# Antibody Fv contacts with the mRNA interferase RelE/StbE

A methionine in a loop of the bacterial mRNA interferase RelE/StbE lay where the two chains of an antibody Fv met this target. All structures here were modelled, and every effect on binding is a prediction drawn from them.

Target sequence: MKKIAYSRDALKTLARMPANTAKLIRSKIEQYAADPASLANNVKALKGMTGVSRLRVGDWRVVFSETGEVISIIKVAPRGNAYD

Starting Fv: VH: EVQLQQSGGELAKPGASVKMSCKSSGYTFNSFSIHWAKQAAGAGLEWIGYIDLSRGKIAYNAAFKGKATLAADKSSSTAYMAAAALTSEDSAVYYCARAEITRLDYWGQGTTLTVSS VL: DVLMTQAPLTLPVSLGDQASISCRSSQALLHEYFGNLVEWYLQKPGQSPALLIYKASNRASGVPDRFSGSGSGTDFTLKISRVEAEDLGVYYCFQGKKEVKTFGGGTKLEIK

Structure prediction before any mutation:
């Protein structure tokens, strides 16, 4: 299971949302770290960006990178356009 | 600590092929991309392409499709660039660089290719 | 492909001068998640390029604070507040927004 590190920006965003939503997002991140295949349909690689993917959680997107044994949570953003 | 060590200079005849290497150390090779750039004498940097080791994705500048081929050997932490059907226009220094996200944060020392008739 | 146009091509300076280098892109470089995906590289004489600035305005590790980057959209600027001899070389802007990456043509910073 890879370690999870949150950026300052991601932590600020999680702190501003309803507590239940933040808990769901954190639990999905932990699920991905433990079993990436279980969320394969919710993860999309960002083209041309080394090791960077976004994880879909409801109306939210979790942008993260994977380097070695660490999953770095870069940004938590609301759904931008329907095409994300 | 992070190092990219490129193979030695090459002398080649027109029409030949070469394969140059970029050996990485000091980091988890399989989690990064290696980008390649060409710099002809007196010229600027020209981006060739990348190989994303985490996903196996390869992308090329259209100008180098058919000229350059990128590959890697994960077990030896080594990226390769081959160039085929060489002409004098291929004479240049070729650099490899590691990408974090999109930024090229560590560069090799360059491999000089000279193509002479 | 995104065209990256630098100006000037050659920038003669005296030591201690301020220097300013411009880079314009043919497309906007703002990424939804990462900001402006523009980097600046310095290639000193006889050396490999080295990262100076990433995401338009962030200095890479070990880069002195006399270097600053700014800009957004299609217009980006690198400034050196007091040029030192170790700053001489060729500066390249670079866009990472698109899958196919592009360098600018370079700006040679040299002594008058």
């Amino acid at each position: 299971m890879k370690k999870i590190a949150y950026s300052r920006d991601a932590l600020k965003t999680l702190a501003r949302m309803p507590a239940n939503t933040a808990k769901l997002i954190r639990s999905k991140i932990e699920q991905y770290a433990a079993d990436p295949a279980s969320l394969a349909n919710n993860v999309k690689a960002l083209k041309g960006m080394t090791g960077v993917s976004r994880l879909r959680v409801g109306d939210w997107r979790v942008v993260f990178s994977e380097t070695g044994e660490v999953i770095s949570i870069i940004k938590v953003a609301p759904r931008g356009n329907a095409y994300d | 600590e992070v190092q990219l060590q490129q193979s030695g200079g090459e002398l080649a005849k027109p029409g030949a092929s070469v394969k140059m290497s970029c050996k990485s150390s000091g980091y988890t090779f399989n989690s990064f991309s290696i980008h390649w750039a060409k710099q002809a004498a007196g010229a600027g940097l020209e981006w060739i392409g990348y190989i994303d080791l985490s996903r196996g994705k390869i992308a090329y500048n259209a100008a180098f499709k058919g000229k350059a081929t990128l590959a890697a050997d994960k077990s030896s932490s080594t990226a390769y660039m081959a160039a085929a059907a060489l002409t004098s226009e291929d004479s240049a220094v070729y650099y490899c660089a590691r990408a974090e996200i999109t930024r090229l944060d560590y560069w090799g020392q360059g491999t000089t290719l000279t193509v002479s008739s | 492909d995104v065209l990256m146009t630098q100006a000037p091509l050659t920038l003669p300076v005296s030591l201690g001068d301020q220097a300013s280098i411009s880079c314009r892109s043919s497309q906007a470089l703002l990424h939804e998640y990462f900001g402006n995906l523009v980097e600046w590289y310095l290639q000193k004489p006889g050396q490999s390029p080295a990262l100076l600035i990433y995401k338009a305005s962030n200095r890479a590790s070990g880069v002195p604070d006399r270097f600053s980057g700014s800009g957004s959209g299609t217009d980006f600027t690198l400034k050196i507040s007091r040029v030192e001899a170790e700053d001489l070389g060729v500066y390249y802007c670079f866009q990472g927004k698109k899958e196919v990456k592009t360098f600018g043509g370079g700006t040679k910073l040299e002594i008058k």

Numbering runs sequentially along each chain. That methionine, target M49, touched heavy-chain I101 and T102 and light-chain H31 and F34. Each variant was compared with the reference, the best design up to that point.

## Heavy-chain S31G and light-chain Y33R

Heavy-chain S31 touched target T67 and hydrogen-bonded to the G68 backbone, while light-chain Y33 rested on target V63 and A77. The variant was predicted to engage the target far less tightly than the reference, and had no reliable pose. Glycine removed a hydroxyl, and arginine may have been repelled by target R54, R61 and K75.

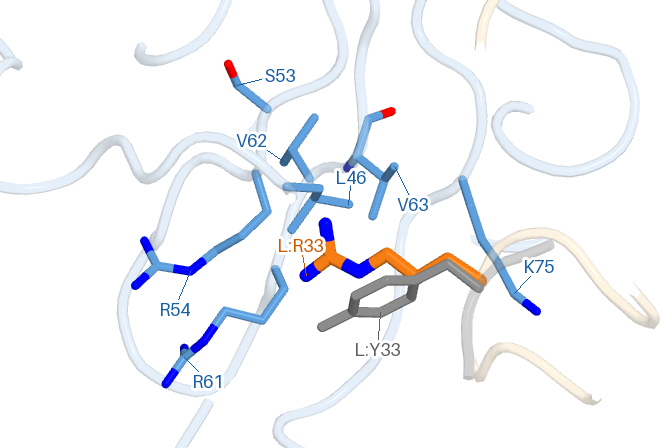
Light-chain Y33R on the earlier pose near target R54, R61 and K75, with the old side chain gray, the new one orange and the target blue. Each close-up shows one of several predicted models, with close polar atoms joined by dashes; the text follows the consensus of the predictions, so the two can differ.

## Heavy-chain F32Y

F32 lay against target T67. The model left this variant about as able to bind as the reference. Tyrosine kept the contact, and its hydroxyl apparently added little.

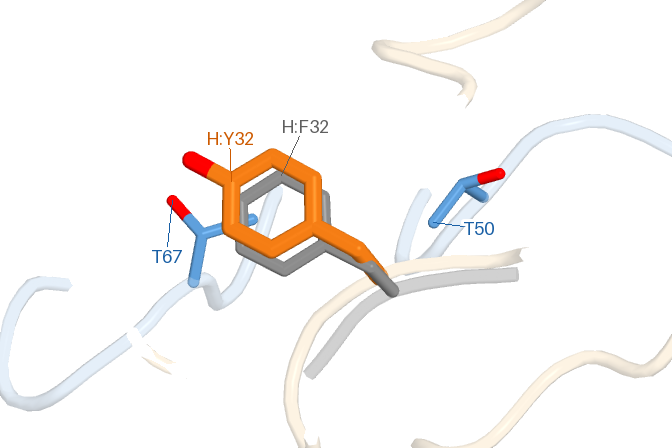
Heavy-chain F32Y with target T50 and T67.

## Heavy-chain S31K and S33R

S31 bonded to the target G68 backbone, and S33 touched and hydrogen-bonded to target T50. Together the replacements greatly weakened predicted affinity. No dependable pose emerged, perhaps because long, charged side chains fitted poorly where serines had sat close to the target.

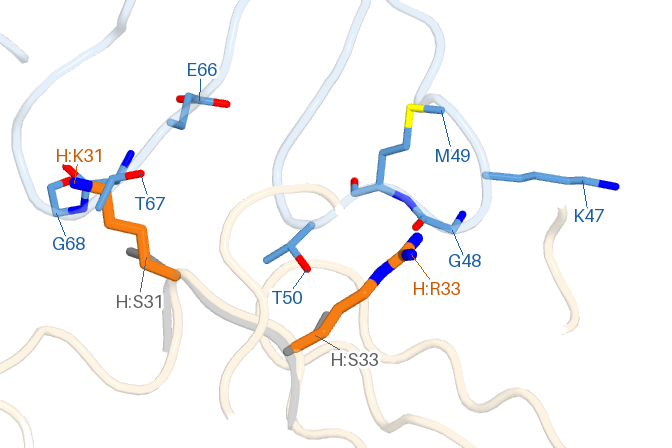
Heavy-chain S31K and S33R on the earlier pose, with target T50, T67 and G68.

## Heavy-chain R55K and light-chain E99M

Heavy-chain R55 touched target A45 and G51 and hydrogen-bonded to S53 and the V52 backbone; light-chain E99 touched target K47. With both replaced, computed binding was weaker. The lysine only grazed target E66, the methionine only grazed G48, and heavy-chain Y50 lost its packing against G48. Lysine kept the charge, but probably could not reproduce arginine's spread of hydrogen bonds.

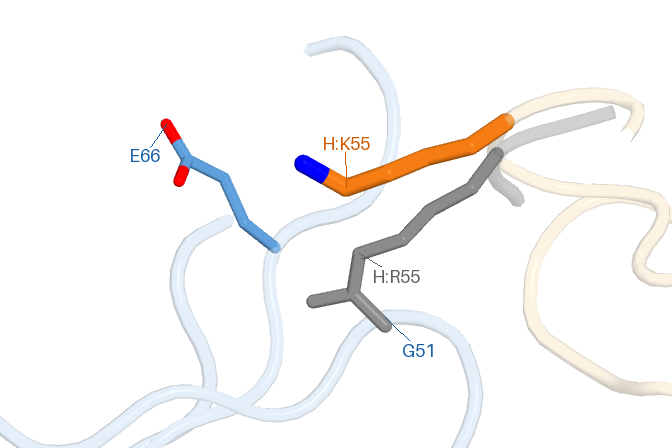
Heavy-chain R55K with target G51 and E66, the old binder laid onto the new pose.

## Heavy-chain R55L and light-chain Y33K

Heavy-chain R55 bonded to target V52 and S53, and light-chain Y33 covered target V63 and A77. The pair was predicted to reduce affinity sharply, and the pose was unresolved. Leucine cannot form arginine's side-chain bonds, and lysine would approach basic target residues; either could have contributed.

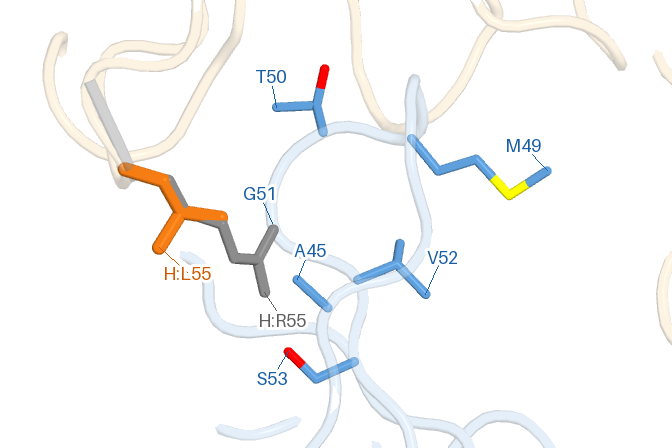
Heavy-chain R55L on the earlier pose, with target A45, G51, V52 and S53.

## Heavy-chain S31Y

S31 touched target T67 and bonded to the G68 backbone. The tyrosine variant was expected to engage the target about as tightly as the reference. Its ring lay against both residues, and this packing plausibly offset the lost hydrogen bond.

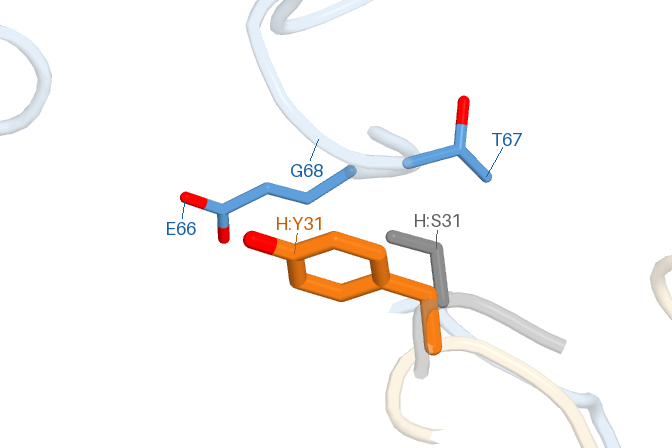
Heavy-chain S31Y with target E66, T67 and G68.

## Light-chain H31T and Y33D

H31 touched target M49, and Y33 touched target V63 and A77. The variant appeared just as able to bind in the model. Threonine made no lasting contact, but aspartate formed salt bridges with target R54, R61 and K75, and light-chain E32 gained bridges to R54 and R61. Charge pairing may have compensated for the lost contacts with M49 and A77.

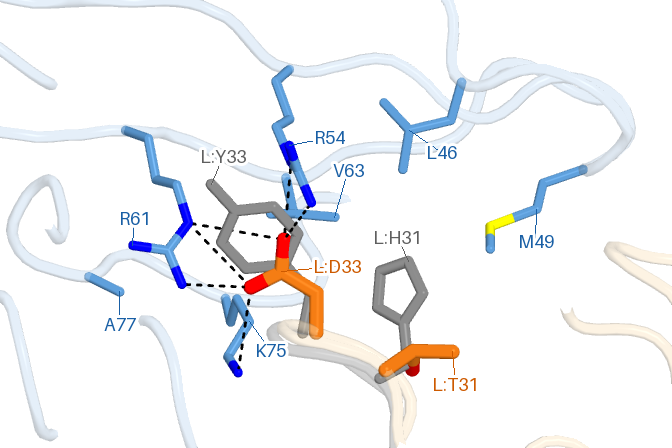
Light-chain H31T and Y33D with target M49, R54, R61 and K75.

## Heavy-chain R55D and K57S

R55 bonded to target V52 and S53, whereas K57 had no stable contact. These replacements weakened predicted affinity and left the pose uncertain. Aspartate cannot donate a side-chain hydrogen bond to a backbone carbonyl, a possible cause, although K57S was not tested alone.

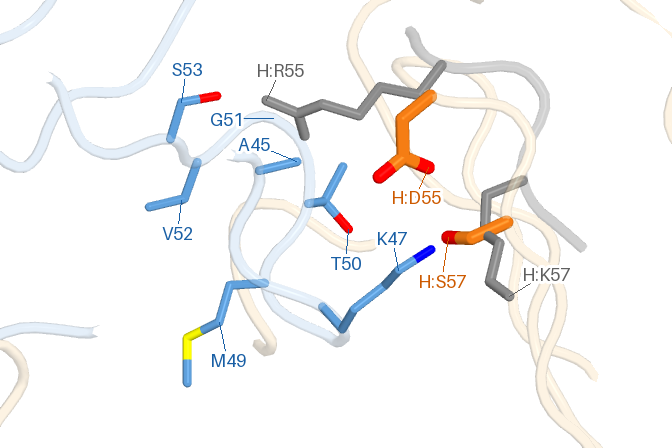
Heavy-chain R55D and K57S with target A45, K47, V52 and S53.

## Light-chain Y33I and F34Y

Y33 rested on target V63 and A77, and F34 sat among target M49, V52, V63 and I74. With both replacements in place, computed binding was much weaker, with no trustworthy pose. Isoleucine lacks tyrosine's reach, and the added hydroxyl at position 34 may have suited its nonpolar surroundings poorly.

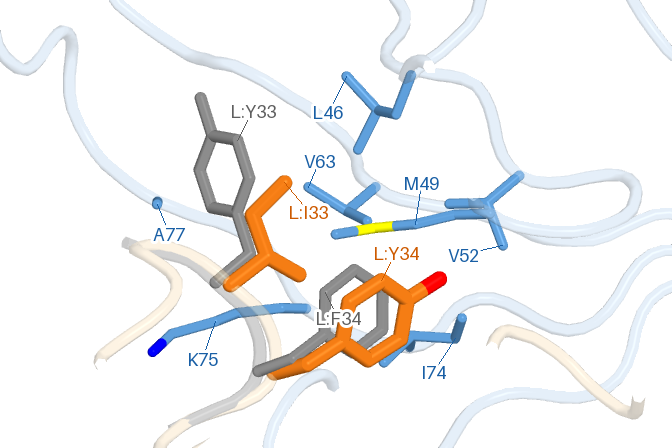
Light-chain Y33I and F34Y on the earlier pose, with target M49, V52, V63, I74 and A77.

## Heavy-chain F32S and light-chain L37M

Heavy-chain F32 touched target T67, and light-chain L37 only brushed target M49. The pair was roughly neutral for predicted affinity. Serine left T67 and grazed target T50, while the new methionine settled against M49. Either a gain balanced a loss or neither contact mattered much.

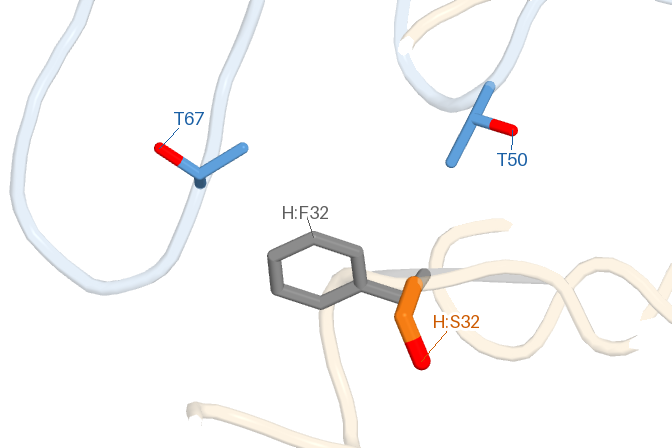
Heavy-chain F32S with target T50 and T67.

## Heavy-chain T28L and S33G

T28 had no persistent contact, and S33 hydrogen-bonded to target T50. This variant was predicted to engage the target more tightly and became the reference, carrying both replacements forward. Leucine reached target T67, and although glycine scarcely touched T50, heavy-chain D52 now lay against it. The added packing, or the room freed beside T50, may have outweighed the lost bond.

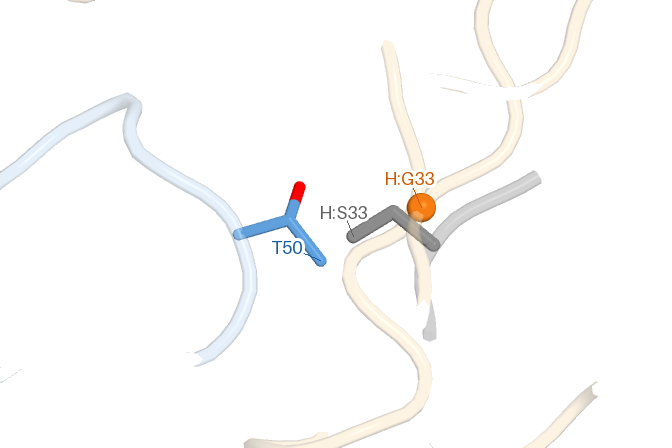
Heavy-chain S33G with target T50.

## Light-chain E32Y

In the new reference, E32 sat near target D84, a like charge. The variant was modelled as better able to bind, so E32Y joined the reference. Tyrosine lay along target P78, R79 and G80 and hydrogen-bonded to the P78 and R79 backbone. This single replacement probably both relieved repulsion and added a grip on that loop.

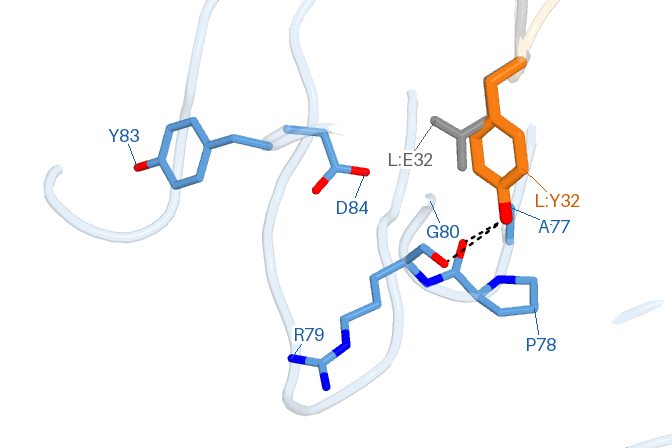
Light-chain E32Y with target P78, R79, G80 and D84.

## Heavy-chain S31A

S31 still touched target T67 and bonded to the G68 backbone. Alanine weakened predicted affinity. It kept the T67 contact but lost the bond; heavy-chain L28 also left T67, and light-chain Y32 lost its packing against target P78. Unlike tyrosine, alanine apparently offered no extra surface in exchange for the hydroxyl.

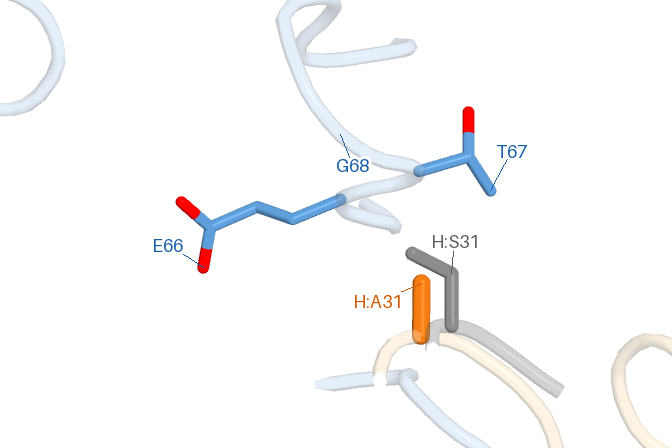
Heavy-chain S31A with target E66, T67 and G68.

## Heavy-chain L28T and light-chain Y33T

Heavy-chain L28 touched target T67. Light-chain Y33 by now contacted target R61, V63, K75, A77 and D84, hydrogen-bonding to D84. With threonine at both positions, computed binding was weaker.

Heavy-chain T28 merely brushed target G68, while light-chain T33 touched target V63, I74 and K75 and bonded to Y83. Light-chain Y32 exchanged its bond to target P78 for one to K75, and heavy-chain R55 lost its bonds to the target M49 and V52 backbone. The shorter side chains may have shifted the whole fit, though their effects could not be separated.

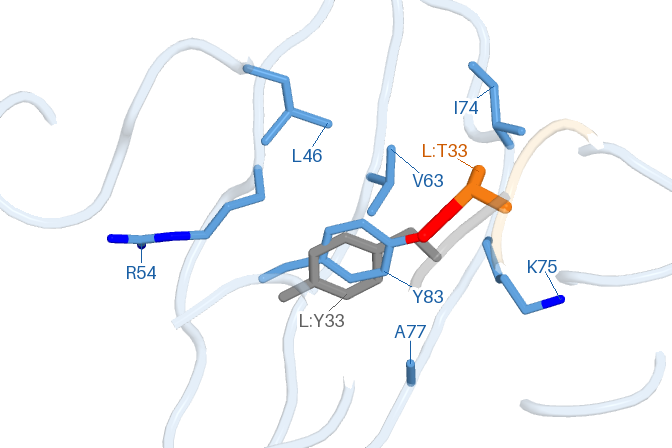
Light-chain Y33T with target V63, I74, K75 and Y83.

## Heavy-chain S31Y and light-chain F34I

Heavy-chain S31 bonded to the target G68 backbone, and light-chain F34 contacted target L46, M49, V52, V63 and I74. The pair was predicted to enhance affinity, and both replacements entered the reference.

Tyrosine spread over target E66, T67 and G68 and hydrogen-bonded to K2, while heavy-chain L28 moved from T67 to G68. Isoleucine retained only target M49 and I74, so its contacts do not explain the gain. S31Y had been neutral alone, but in a different background, so neither replacement can take sole credit.

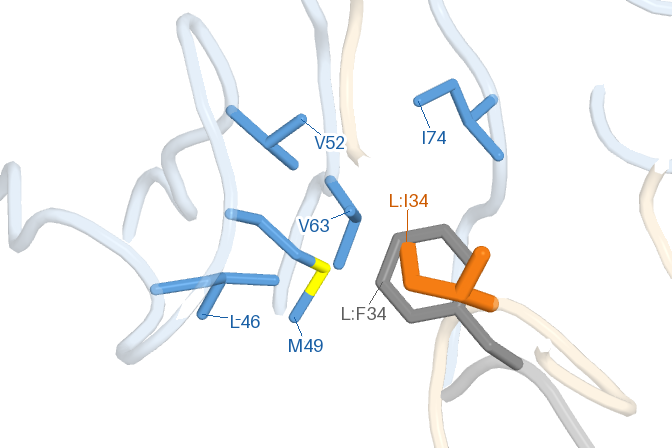
Light-chain F34I with target L46, M49, V52, V63 and I74.

## The resulting design

The best design carried heavy-chain T28L, S31Y and S33G with light-chain E32Y and F34I. It was predicted to bind far better than the starting Fv, through a confidently modelled interface.

Final Fv: VH: EVQLQQSGGELAKPGASVKMSCKSSGYLFNYFGIHWAKQAAGAGLEWIGYIDLSRGKIAYNAAFKGKATLAADKSSSTAYMAAAALTSEDSAVYYCARAEITRLDYWGQGTTLTVSS VL: DVLMTQAPLTLPVSLGDQASISCRSSQALLHYYIGNLVEWYLQKPGQSPALLIYKASNRASGVPDRFSGSGSGTDFTLKISRVEAEDLGVYYCFQGKKEVKTFGGGTKLEIK

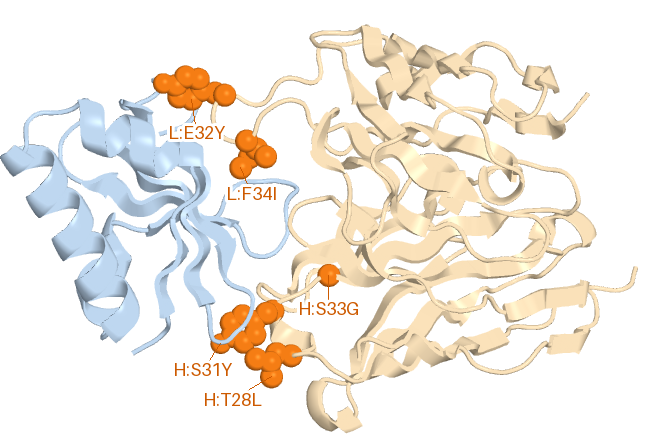
The final complex, with the target pale blue, the binder pale orange and side chains that differ from the start as orange spheres.

## What the predictions favor

Target M49 was enclosed by heavy-chain I101 and T102 and light-chain H31 and I34, suggesting a preference for largely nonpolar packing. Backbone hydrogen bonds secured the same stretch: heavy-chain R55 to target M49 and V52, heavy-chain I101 to T50, and light-chain K101 to G48.

In the heavy chain, the predictions favor arginine at 55 and, as a pair, leucine at 28 with glycine at 33. Position 31 suited a hydrogen-bonding serine or a broad tyrosine beside target T67 and G68, while 32 was tolerant. In the light chain, they favor tyrosine at 32 along the target P78–G80 loop, tyrosine at 33 over target V63 and A77, and a nonpolar residue at 34. Aspartate at 33 was a workable alternative alongside H31T.

The clearest thing to avoid was alanine at heavy-chain 31. Other warnings came only from paired replacements: losing heavy-chain R55, placing long basic side chains at heavy-chain 31 and 33, shortening light-chain Y33 to isoleucine or threonine, adding a hydroxyl to light-chain F34, and putting positive charge at light-chain 33 near target R54, R61 and K75.